# Fitting a nanobody to an acidic site with an exposed tryptophan

An exposed tryptophan surrounded by charged side chains poses an awkward chemical problem. Its indole ring offers a broad, greasy face, but the polar groups nearby give up their water only at a cost. A binder has to cover the first while accommodating the second. Here that site lay on the helices and a connecting loop of a type I restriction enzyme endonuclease domain-containing protein from Dialister.

The target sequence, possibly a single domain: MVANPNDIRQEYEELQRLAEAMTKEEKRFSREGFENEDELAVYDILVYKKGLTPGDIKKIKQCAKDITAVIRKKLLEMDHWKEKEQTREDMKYAIRNTLAPDVPESYDWDDVQHLTQRLYEHAYRHY

The starting nanobody: EVQLVESGGGLVQAGGSLRLSCVASGINISNLFLAWYRQPPGNERDWVATIGPVKTWYADSVKGRFTVSRDNAKNTLYLQMNSLEPEDTATYYCWDYKHRIWGQGTLVTVSS

Computed backbone of the complex, before any changes:
């Protein structure tokens, strides 16, 4: 018995959706509630102090998503950004502006400056 | 041209208060990260406080005594210094993280 072509296509599409969902759940970025590896990478940089509360972790996770988004936005806005000091500093300033308002209370200004530099270096090497 | 000009420094007795001003020209300070630093005689510049668009940060040595604020209409950054101690003696500078410029400084001397 030959199945209807539309039925086969629907079954294939459903199996594809299930496989994609299972793959996302198995990856660490998905288990941590992120959409991709880039967000997880930023999160791992941000979680550098011990003794963080669950509320601190929540803030850091949202901050990781926001920083990833602002880096991507700047990459679209700044052609050849690594070649000019001004665009390199604009990237660093954008990272600081996104990071500083949302860090946990236990992160002081030295922490913000340190993390800004590390996130900038991550962006420089990764993108 | 972007400039930062500090004022309000002077001689004050220990326990006293003083308010410093940093007037900006050539830029709008309303959404900038700005800081106060100080340089005690014969020493390096030390961070005092930073104000961003929504948060402020203070060095442990000044928490509870110093308050940083911003007046967008006057394009001016302030540092209110209360309960002054002799170790607060320094030249105070404002700093703009975006344009990476310093002011000229204003001297504060706290006598015992």
């Amino acid at each position: 018995m030959v199945a209807n072509p539309n039925d086969i296509r629907q079954e294939y599409e459903e199996l594809q959706r299930l496989a994609e969902a299972m793959t996302k759940e198995e990856k660490r970025f998905s288990r941590e509630g992120f959409e991709n590896e880039d967000e997880l990478a930023v999160y791992d940089i941000l979680v550098y102090k011990k003794g963080l509360t669950p509320g601190d972790i929540k803030k850091i996770k949202q901050c990781a998503k926001d920083i990833t988004a602002v880096i991507r936005k700047k990459l679209l806005e700044m052609d050849h950004w690594k070649e000019k000091e001004q665009t390199r500093e604009d990237m660093k300033y954008a990272i600081r502006n996104t990071l500083a308002p949302d860090v946990p209370e236990s992160y002081d200004w030295d922490d913000v400056q340190h993390l800004t530099q590390r996130l900038y270096e991550h962006a420089y090497r990764h993108y | 041209e972007v400039q930062l000009v500090e004022s309000g420094g002077g001689l004050v007795q220990a326990g006293g208060s003083l308010r410093l001003s940093c007037v900006a020209s050539g830029i709008n300070i309303s959404n900038l990260f700005l800081a106060w630093y100080r340089q005690p005689p014969g020493n390096e510049r030390d961070w005092v406080a930073t104000i961003g668009p929504v948060k402020t940060w203070y060095a442990d040595s000044v928490k509870g005594r110093f308050t940083v604020s911003r007046d967008n209409a006057k394009n001016t950054l302030y540092l209110q210094m209360n309960s002054l101690e002799p170790e607060d003696t320094a030249t105070y500078y404002c700093w703009d993280y975006k344009h990476r410029i310093w002011g000229q400084g204003t001297l504060v001397t706290v006598s015992s």

None of these binders was made or assayed, so every structure and binding effect below is a prediction. Residues are numbered sequentially along each chain, without an antibody numbering scheme.

In the starting model, the nanobody's Phe33 (CDR1), Trp47 (framework), Thr50 and Trp57 (CDR2), and Tyr97 (CDR3) surrounded the target's Trp109. The binder's Lys55 met the loop around target Pro101, while its Lys98 and Arg100 faced a helix. Each mutant was built on the baseline, the best design up to that point, and compared with it. Changes always refer to the nanobody.

## The surface around Trp109

With Thr50Asn, the predicted effect was negative. Threonine had both touched the target's Trp109 and hydrogen-bonded to it, whereas asparagine kept only the touch. A new contact between binder Phe33 and target Tyr93 did not compensate. A polar amide left without its hydrogen bond may have been a poor neighbour for the indole.

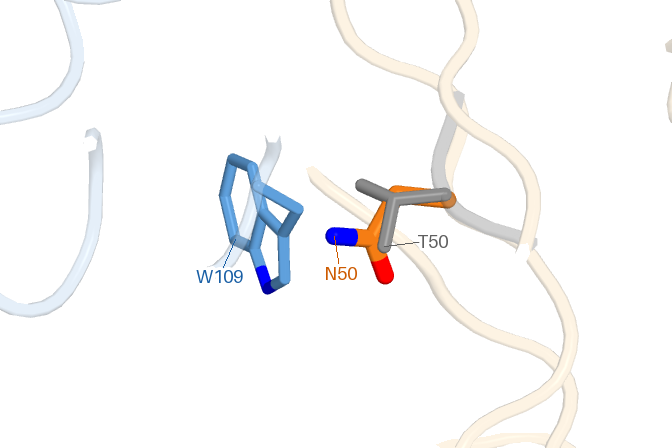
Thr50Asn beside Trp109, with the old side chain in gray, the new one in orange and target residues in blue. Each close-up shows one of several predicted models, with close polar atoms joined by dashes; the text goes by what most predictions agree on, which may be fewer bonds.

The mutant combining Phe33Tyr and Tyr97Ile ranked lower. Phe33 had rested against the target's Asn97, Ala100 and Trp109, while Tyr97 had touched Arg96 and hydrogen-bonded to Trp109. Isoleucine has neither a ring nor a hydroxyl to do that job, but the mutant could not be placed reliably, and neither change could be singled out.

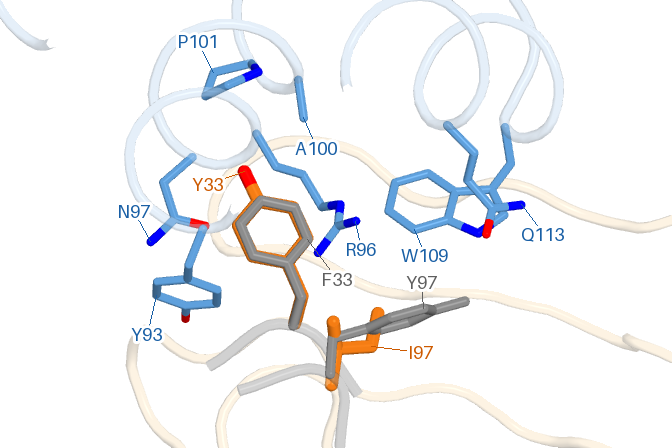
Phe33Tyr and Tyr97Ile near the target's Arg96, Asn97, Ala100 and Trp109.

Leu32Ile with Trp57Lys was predicted to bind much more weakly. Leu32, in CDR1, had only grazed target Tyr93, whereas Trp57 had covered Ala100, Asp108 and Trp109. No dependable binding geometry emerged. Trading that broad ring for a flexible, charged chain seemed the likelier cause, though the changes were not separated.

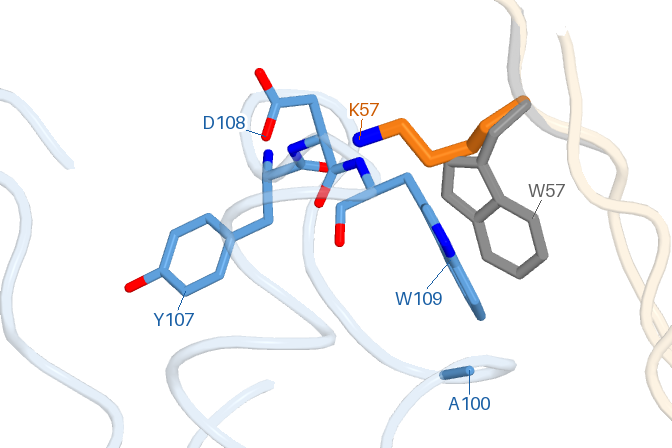
Trp57Lys near the target's Ala100, Asp108 and Trp109, with the mutant overlaid on the earlier pose.

For Ser30Lys, Phe33Tyr and Lys55Arg together, the modelled interface improved, and all three entered the baseline. Position 30 in CDR1 had no lasting contact before or after, and Tyr33 touched the same residues as phenylalanine had. Arg55 kept lysine's contact with target Pro101 and its hydrogen bond to the Val103 backbone, and added one to the Ala100 backbone. A guanidinium group can span neighbouring carbonyls, which offered a plausible but unisolated explanation. Tyr33's presence here also cast suspicion on Tyr97Ile in the earlier pair.

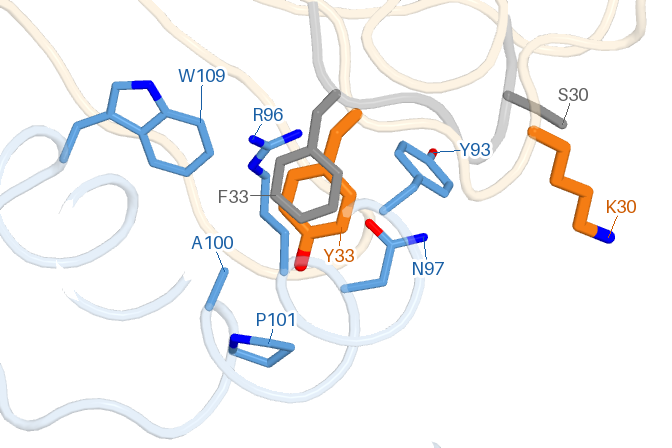
Phe33Tyr and Ser30Lys, shown with the target's Asn97, Ala100 and Trp109.

Thr50Val with Trp57Phe ranked higher, and both changes were carried forward. Valine gave up the hydrogen bond to target Trp109 but stayed against the ring, while Phe57 kept tryptophan's partners and also reached Val103 and Val112. Binder Trp47 gained a hydrogen bond to target Asp110, although binder Asp46 now sat near that like charge and Val54 lost touch with target Pro101.

The hydrogen bond from position 50 was therefore dispensable in this combination. Valine has threonine's shape without its polarity, and may have suited the indole in a way asparagine had not.

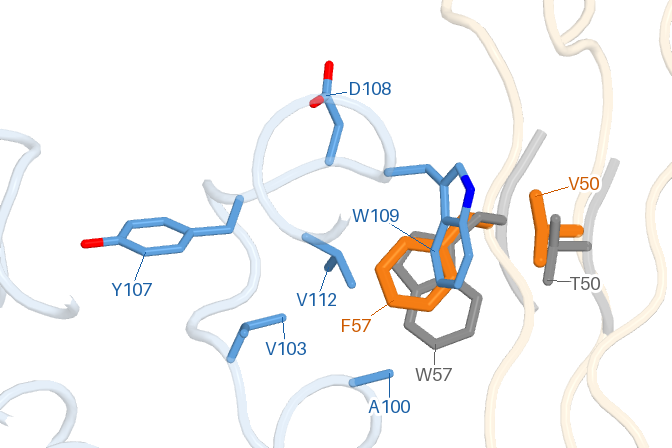
Trp57Phe and Thr50Val among the target's Ala100, Val103, Trp109 and Val112.

The predicted effect of Tyr33Trp, Arg55Tyr and Tyr97Met was strongly negative. In the baseline, Arg55 now bonded to the backbone of target Pro101 and Val103, and both tyrosines touched Trp109. The mutant enlarged one ring, removed another and replaced the guanidinium. Its position on the target was too uncertain to show which mattered.

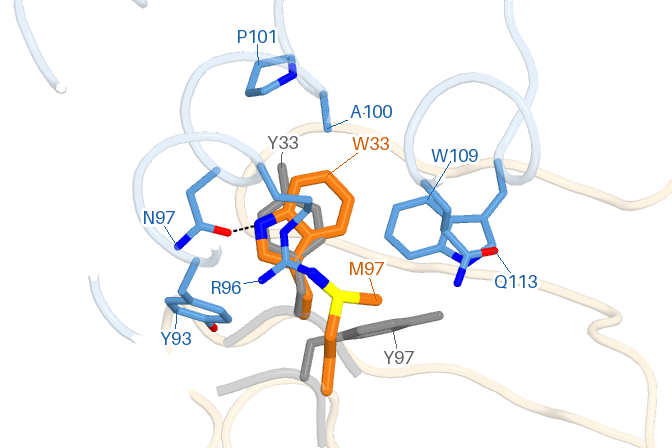
Tyr33Trp and Tyr97Met near the target's Arg96, Asn97, Ala100 and Trp109.

With Tyr33Pro and Phe57Trp, the modelled interface deteriorated sharply. The nanobody adopted a different pose, in which Pro33 made no sustained contact. Trp57 touched target Asp108 and Trp109 and hydrogen-bonded to Asp110, but missed Ala100, Val103 and Val112. Proline restricts the backbone and lacks an amide hydrogen, so it may have disturbed the end of CDR1.

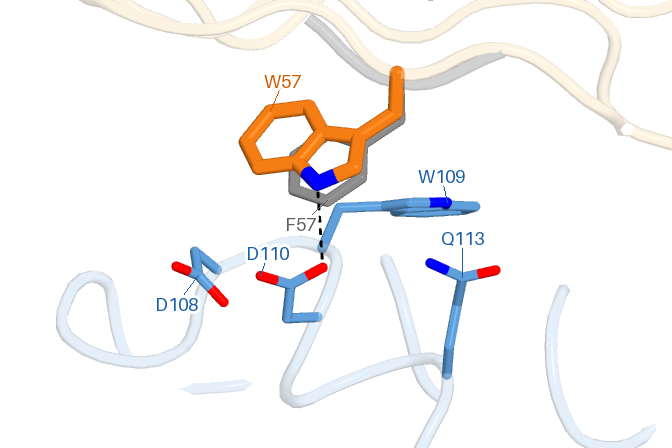
Phe57Trp near the target's Asp108, Trp109 and Asp110, with the old binder overlaid on the new pose.

Tyr33Asp alone ranked about level with the baseline, which kept its tyrosine. Aspartate only brushed the target's Tyr93 and Asn97, abandoning Ala100 and Trp109. The contacts did not explain why this cost so little, but an aromatic ring was apparently not required here.

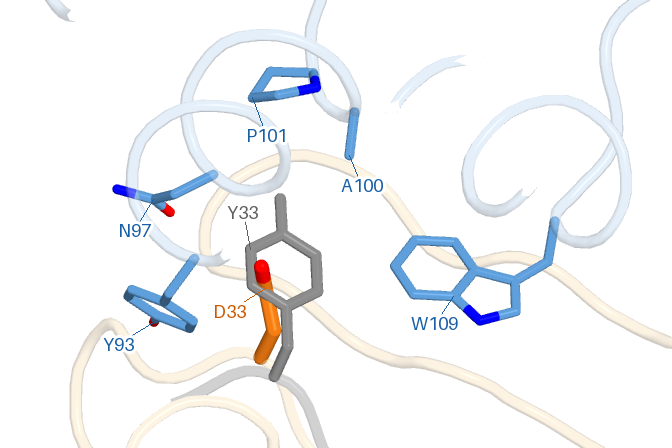
Tyr33Asp with the target's Tyr93, Asn97, Ala100 and Trp109.

## CDR3 and the charged helix

The predicted effect of Arg100Leu was neutral, and the change was not retained. Arginine had formed salt bridges with the target's Glu85 and Glu89, while leucine merely leaned against Glu89. Exposed ion pairs often gain little over being solvated separately, which could explain the indifference.

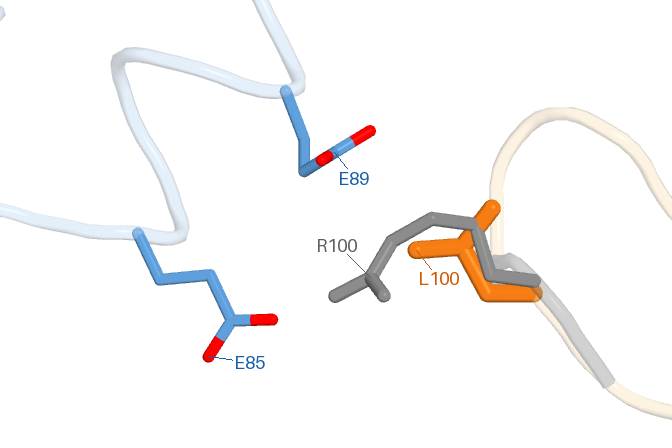
Arg100Leu facing the target's Glu85 and Glu89.

Lys98Asp was predicted to bind more tightly and became the baseline. Lysine had simply lain against target Tyr93. Asp98 hydrogen-bonded to that residue through its own backbone and formed a salt bridge with Arg96. Elsewhere, binder Tyr33 gained contact with Arg96 and binder Arg55 paired with Glu105, while Arg100 lost its close fit against Glu89 but remained paired with it.

This change was made alone, so the credit was clear. Although the site was acidic overall, the nearby charge was positive, and replacing a like charge with an opposite one probably drove the gain.

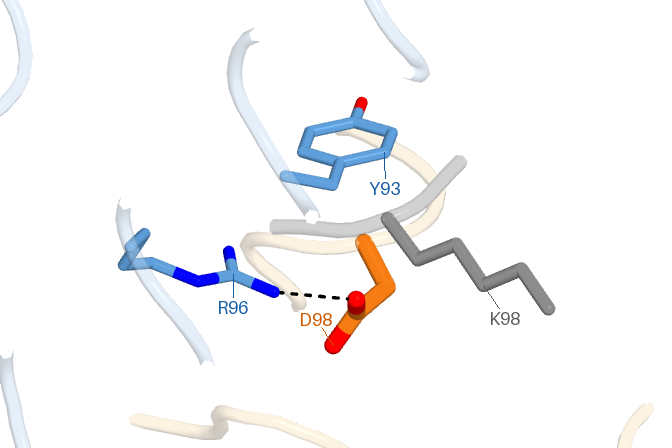
Lys98Asp beside the target's Tyr93 and Arg96.

## CDR2 and the neighbouring contacts

Phe57Trp on its own left the ranking essentially unchanged, so phenylalanine stayed. The larger ring kept the target's Ala100, Asp108 and Trp109 but lost Val103 and Val112, and binder Arg55 no longer nestled against Val103. Either ring evidently served. In hindsight, this pointed toward Val50 in the earlier gain and Pro33 in the shifted pose, although the baselines differed.

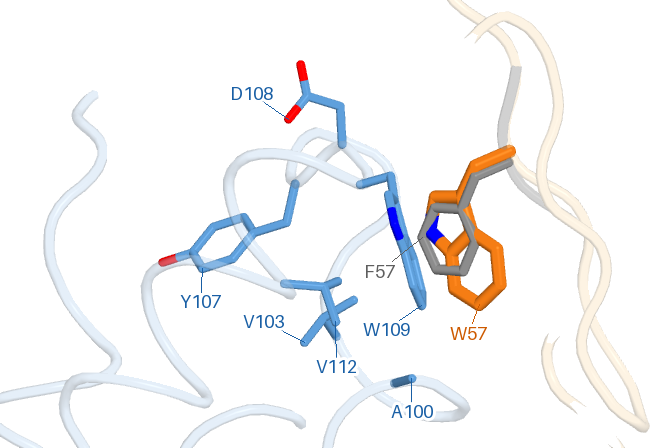
Phe57Trp among the target's Ala100, Val103, Asp108, Trp109 and Val112.

Val50Thr, Phe57Tyr and Tyr97Met together ranked far lower. Thr50 recovered its hydrogen bond to target Trp109, and Tyr57 made one to the Ala100 backbone while losing Val103. Met97 still touched Trp109 but lacked tyrosine's hydrogen bond. Binder Trp47 also lost target Asp110, and Arg55 exchanged its backbone bond to Pro101 for one to Tyr107. The new hydrogen bonds did not rescue the mutant, perhaps because they brought polar groups into a largely nonpolar patch while the ring at 97 was removed.

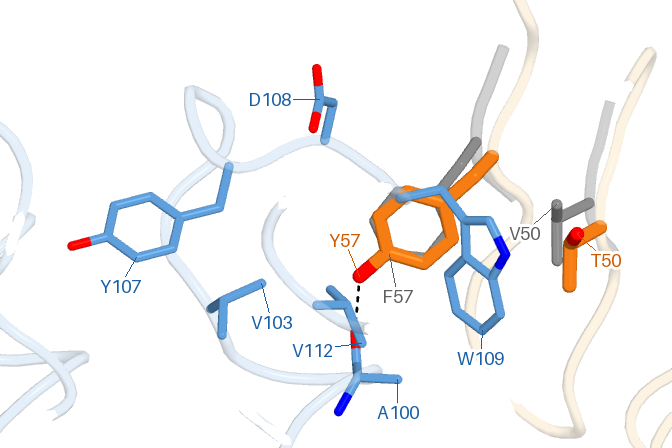
Phe57Tyr and Val50Thr near the target's Ala100, Val103, Trp109 and Val112.

The combination of Val50Met, Arg55Lys and Phe57Tyr was predicted to bind far more weakly. It gave no trustworthy pose, so explanations were tentative. Methionine might have crowded target Trp109, lysine might not have reproduced arginine's hold on the loop backbone and Glu105, and tyrosine again added a hydroxyl near Ala100.

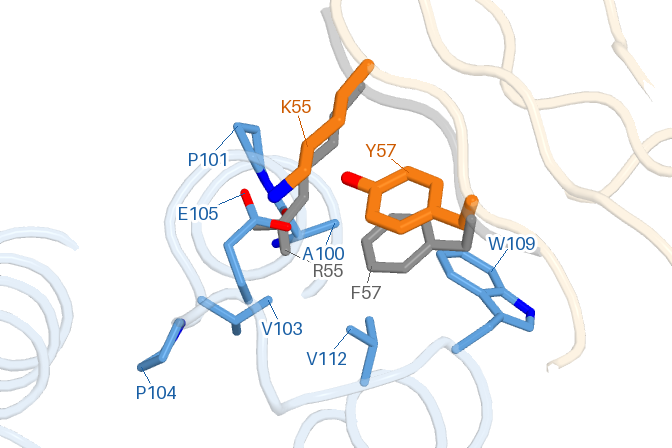
Arg55Lys and Phe57Tyr near the target's Pro101, Val103, Glu105 and Trp109, with the mutant overlaid on the earlier pose.

Phe57Val with Tyr97Val had a strongly negative predicted effect. Both rings had lain against target Trp109, and without them the model found no convincing placement. Valine is hydrophobic but short, which suggested that reach and shape mattered as well as greasiness.

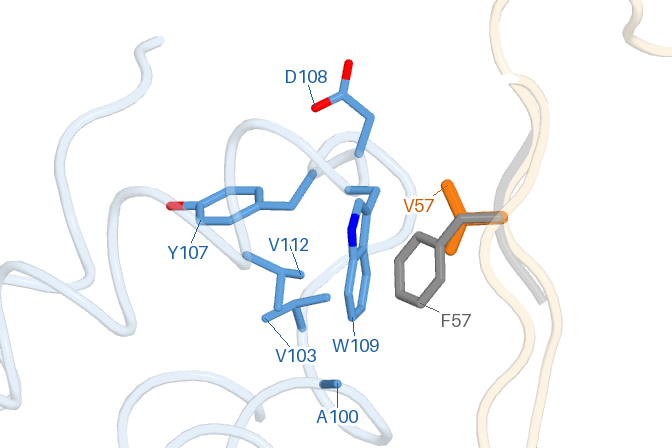
Phe57Val near the target's Ala100, Val103, Trp109 and Val112, with the mutant overlaid on the earlier pose.

## The flanking helix and loop

Arg100Lys made no appreciable difference to the modelled interface, and the baseline stood. Lysine kept the salt bridge to target Glu89 and dropped the one to Glu85. As with leucine, the position seemed tolerant.

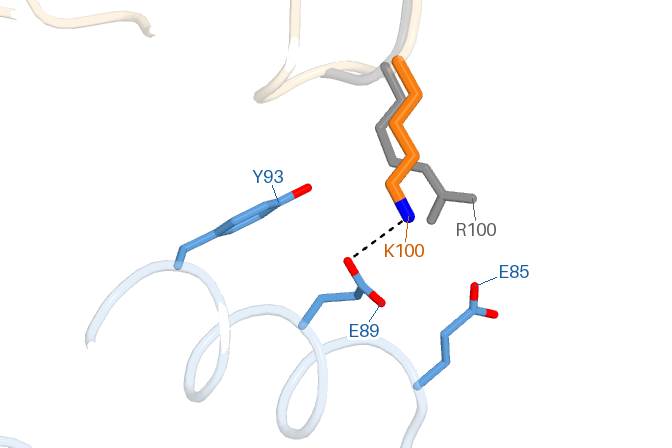
Arg100Lys near the target's Glu85, Glu89 and Tyr93.

Under Tyr33His, Arg55Leu and Phe57Ser, the modelled interface deteriorated severely. The nanobody could not be positioned with confidence. Leucine could supply neither Arg55's hydrogen bonds to the target loop nor its charge, and serine offered little to cover Ala100 and Trp109. Given the tolerance for Asp33, these seemed likelier causes than histidine.

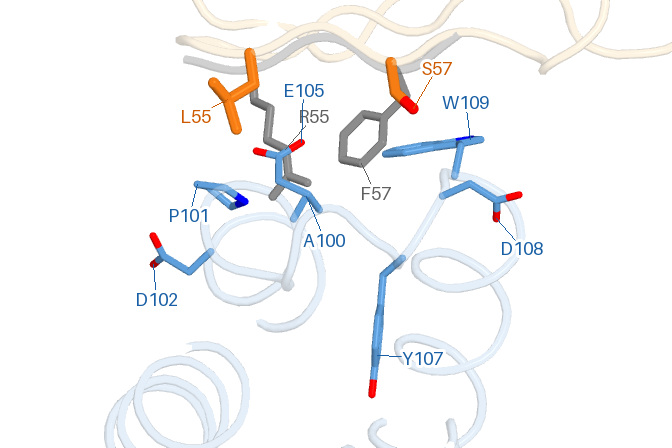
Arg55Leu and Phe57Ser near the target's Ala100, Pro101, Glu105 and Trp109, with the mutant overlaid on the earlier pose.

Arg55Pro with Asp98Tyr ranked much lower. Pro55 touched the target's Ala100 and Pro101 but lost the backbone hydrogen bonds and the Glu105 salt bridge. Tyr98 lay against target Tyr93 and hydrogen-bonded to Gln86 and Asp90, giving up Arg96. The new contacts apparently could not replace the charge pairing lost on both sides of the site.

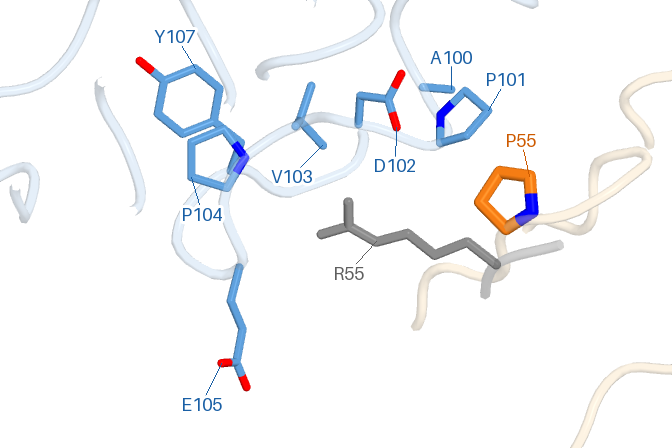
Arg55Pro beside the target's Ala100, Pro101, Val103 and Glu105.

For Tyr33Gln, Tyr97Arg and Arg100Asn, the predicted effect was heavily negative, and the pose was unresolved. Positions 33 and 100 had each tolerated other single changes, making Tyr97Arg the leading suspect. It removed a ring from target Trp109 and introduced a positive charge in the vicinity of Arg96.

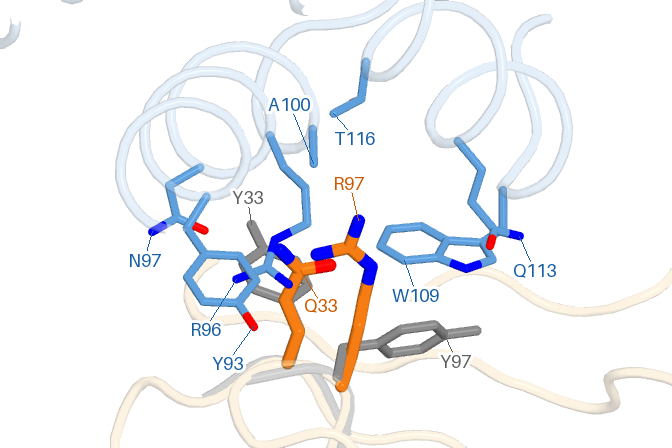
Tyr97Arg and Tyr33Gln near the target's Arg96, Ala100 and Trp109, with the mutant overlaid on the earlier pose.

## The whole interface

The best design overall carried Ser30Lys, Phe33Tyr, Thr50Val, Lys55Arg, Trp57Phe and Lys98Asp. It ranked far higher than the starting nanobody, and its interface was modelled with confidence.

Its sequence: EVQLVESGGGLVQAGGSLRLSCVASGINIKNLYLAWYRQPPGNERDWVAVIGPVRTFYADSVKGRFTVSRDNAKNTLYLQMNSLEPEDTATYYCWDYDHRIWGQGTLVTVSS

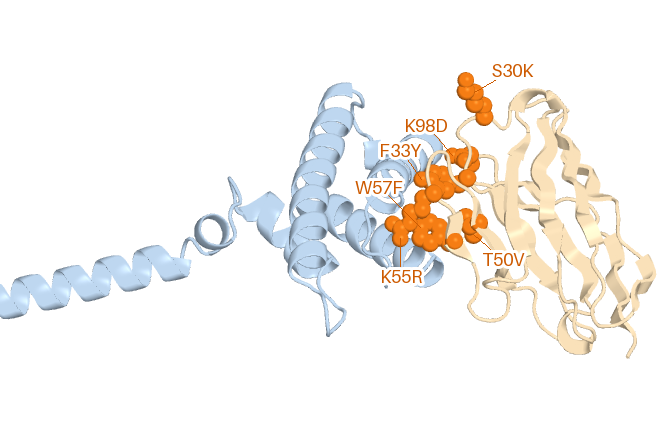
The final complex, with the target in pale blue, the binder in pale orange and side chains that differ from the start as orange spheres.

The predictions favored a close, mostly nonpolar enclosure for the target's Trp109: a small hydrophobic valine at binder position 50, phenylalanine or tryptophan at 57, and tyrosine at 97. Every mutant that replaced Tyr97 ranked lower, though it was never changed alone. Framework Trp47 completed the enclosure but was never varied.

On the flanks, the models favored arginine at binder position 55, facing the loop backbone and Glu105, and aspartate at 98, facing the target's Arg96. Support was most direct for Asp98. Position 100 accepted leucine or lysine despite its salt bridges, and position 33 accepted aspartate despite its ring contacts.

The predictions argued against asparagine at 50 and, from combined changes only, against nonaromatic residues at 57 and 97, tyrosine at 57, and proline at 33 or 55. What they favored overall was a well-covered indole, with each flanking charge matched to its immediate neighbour on the target.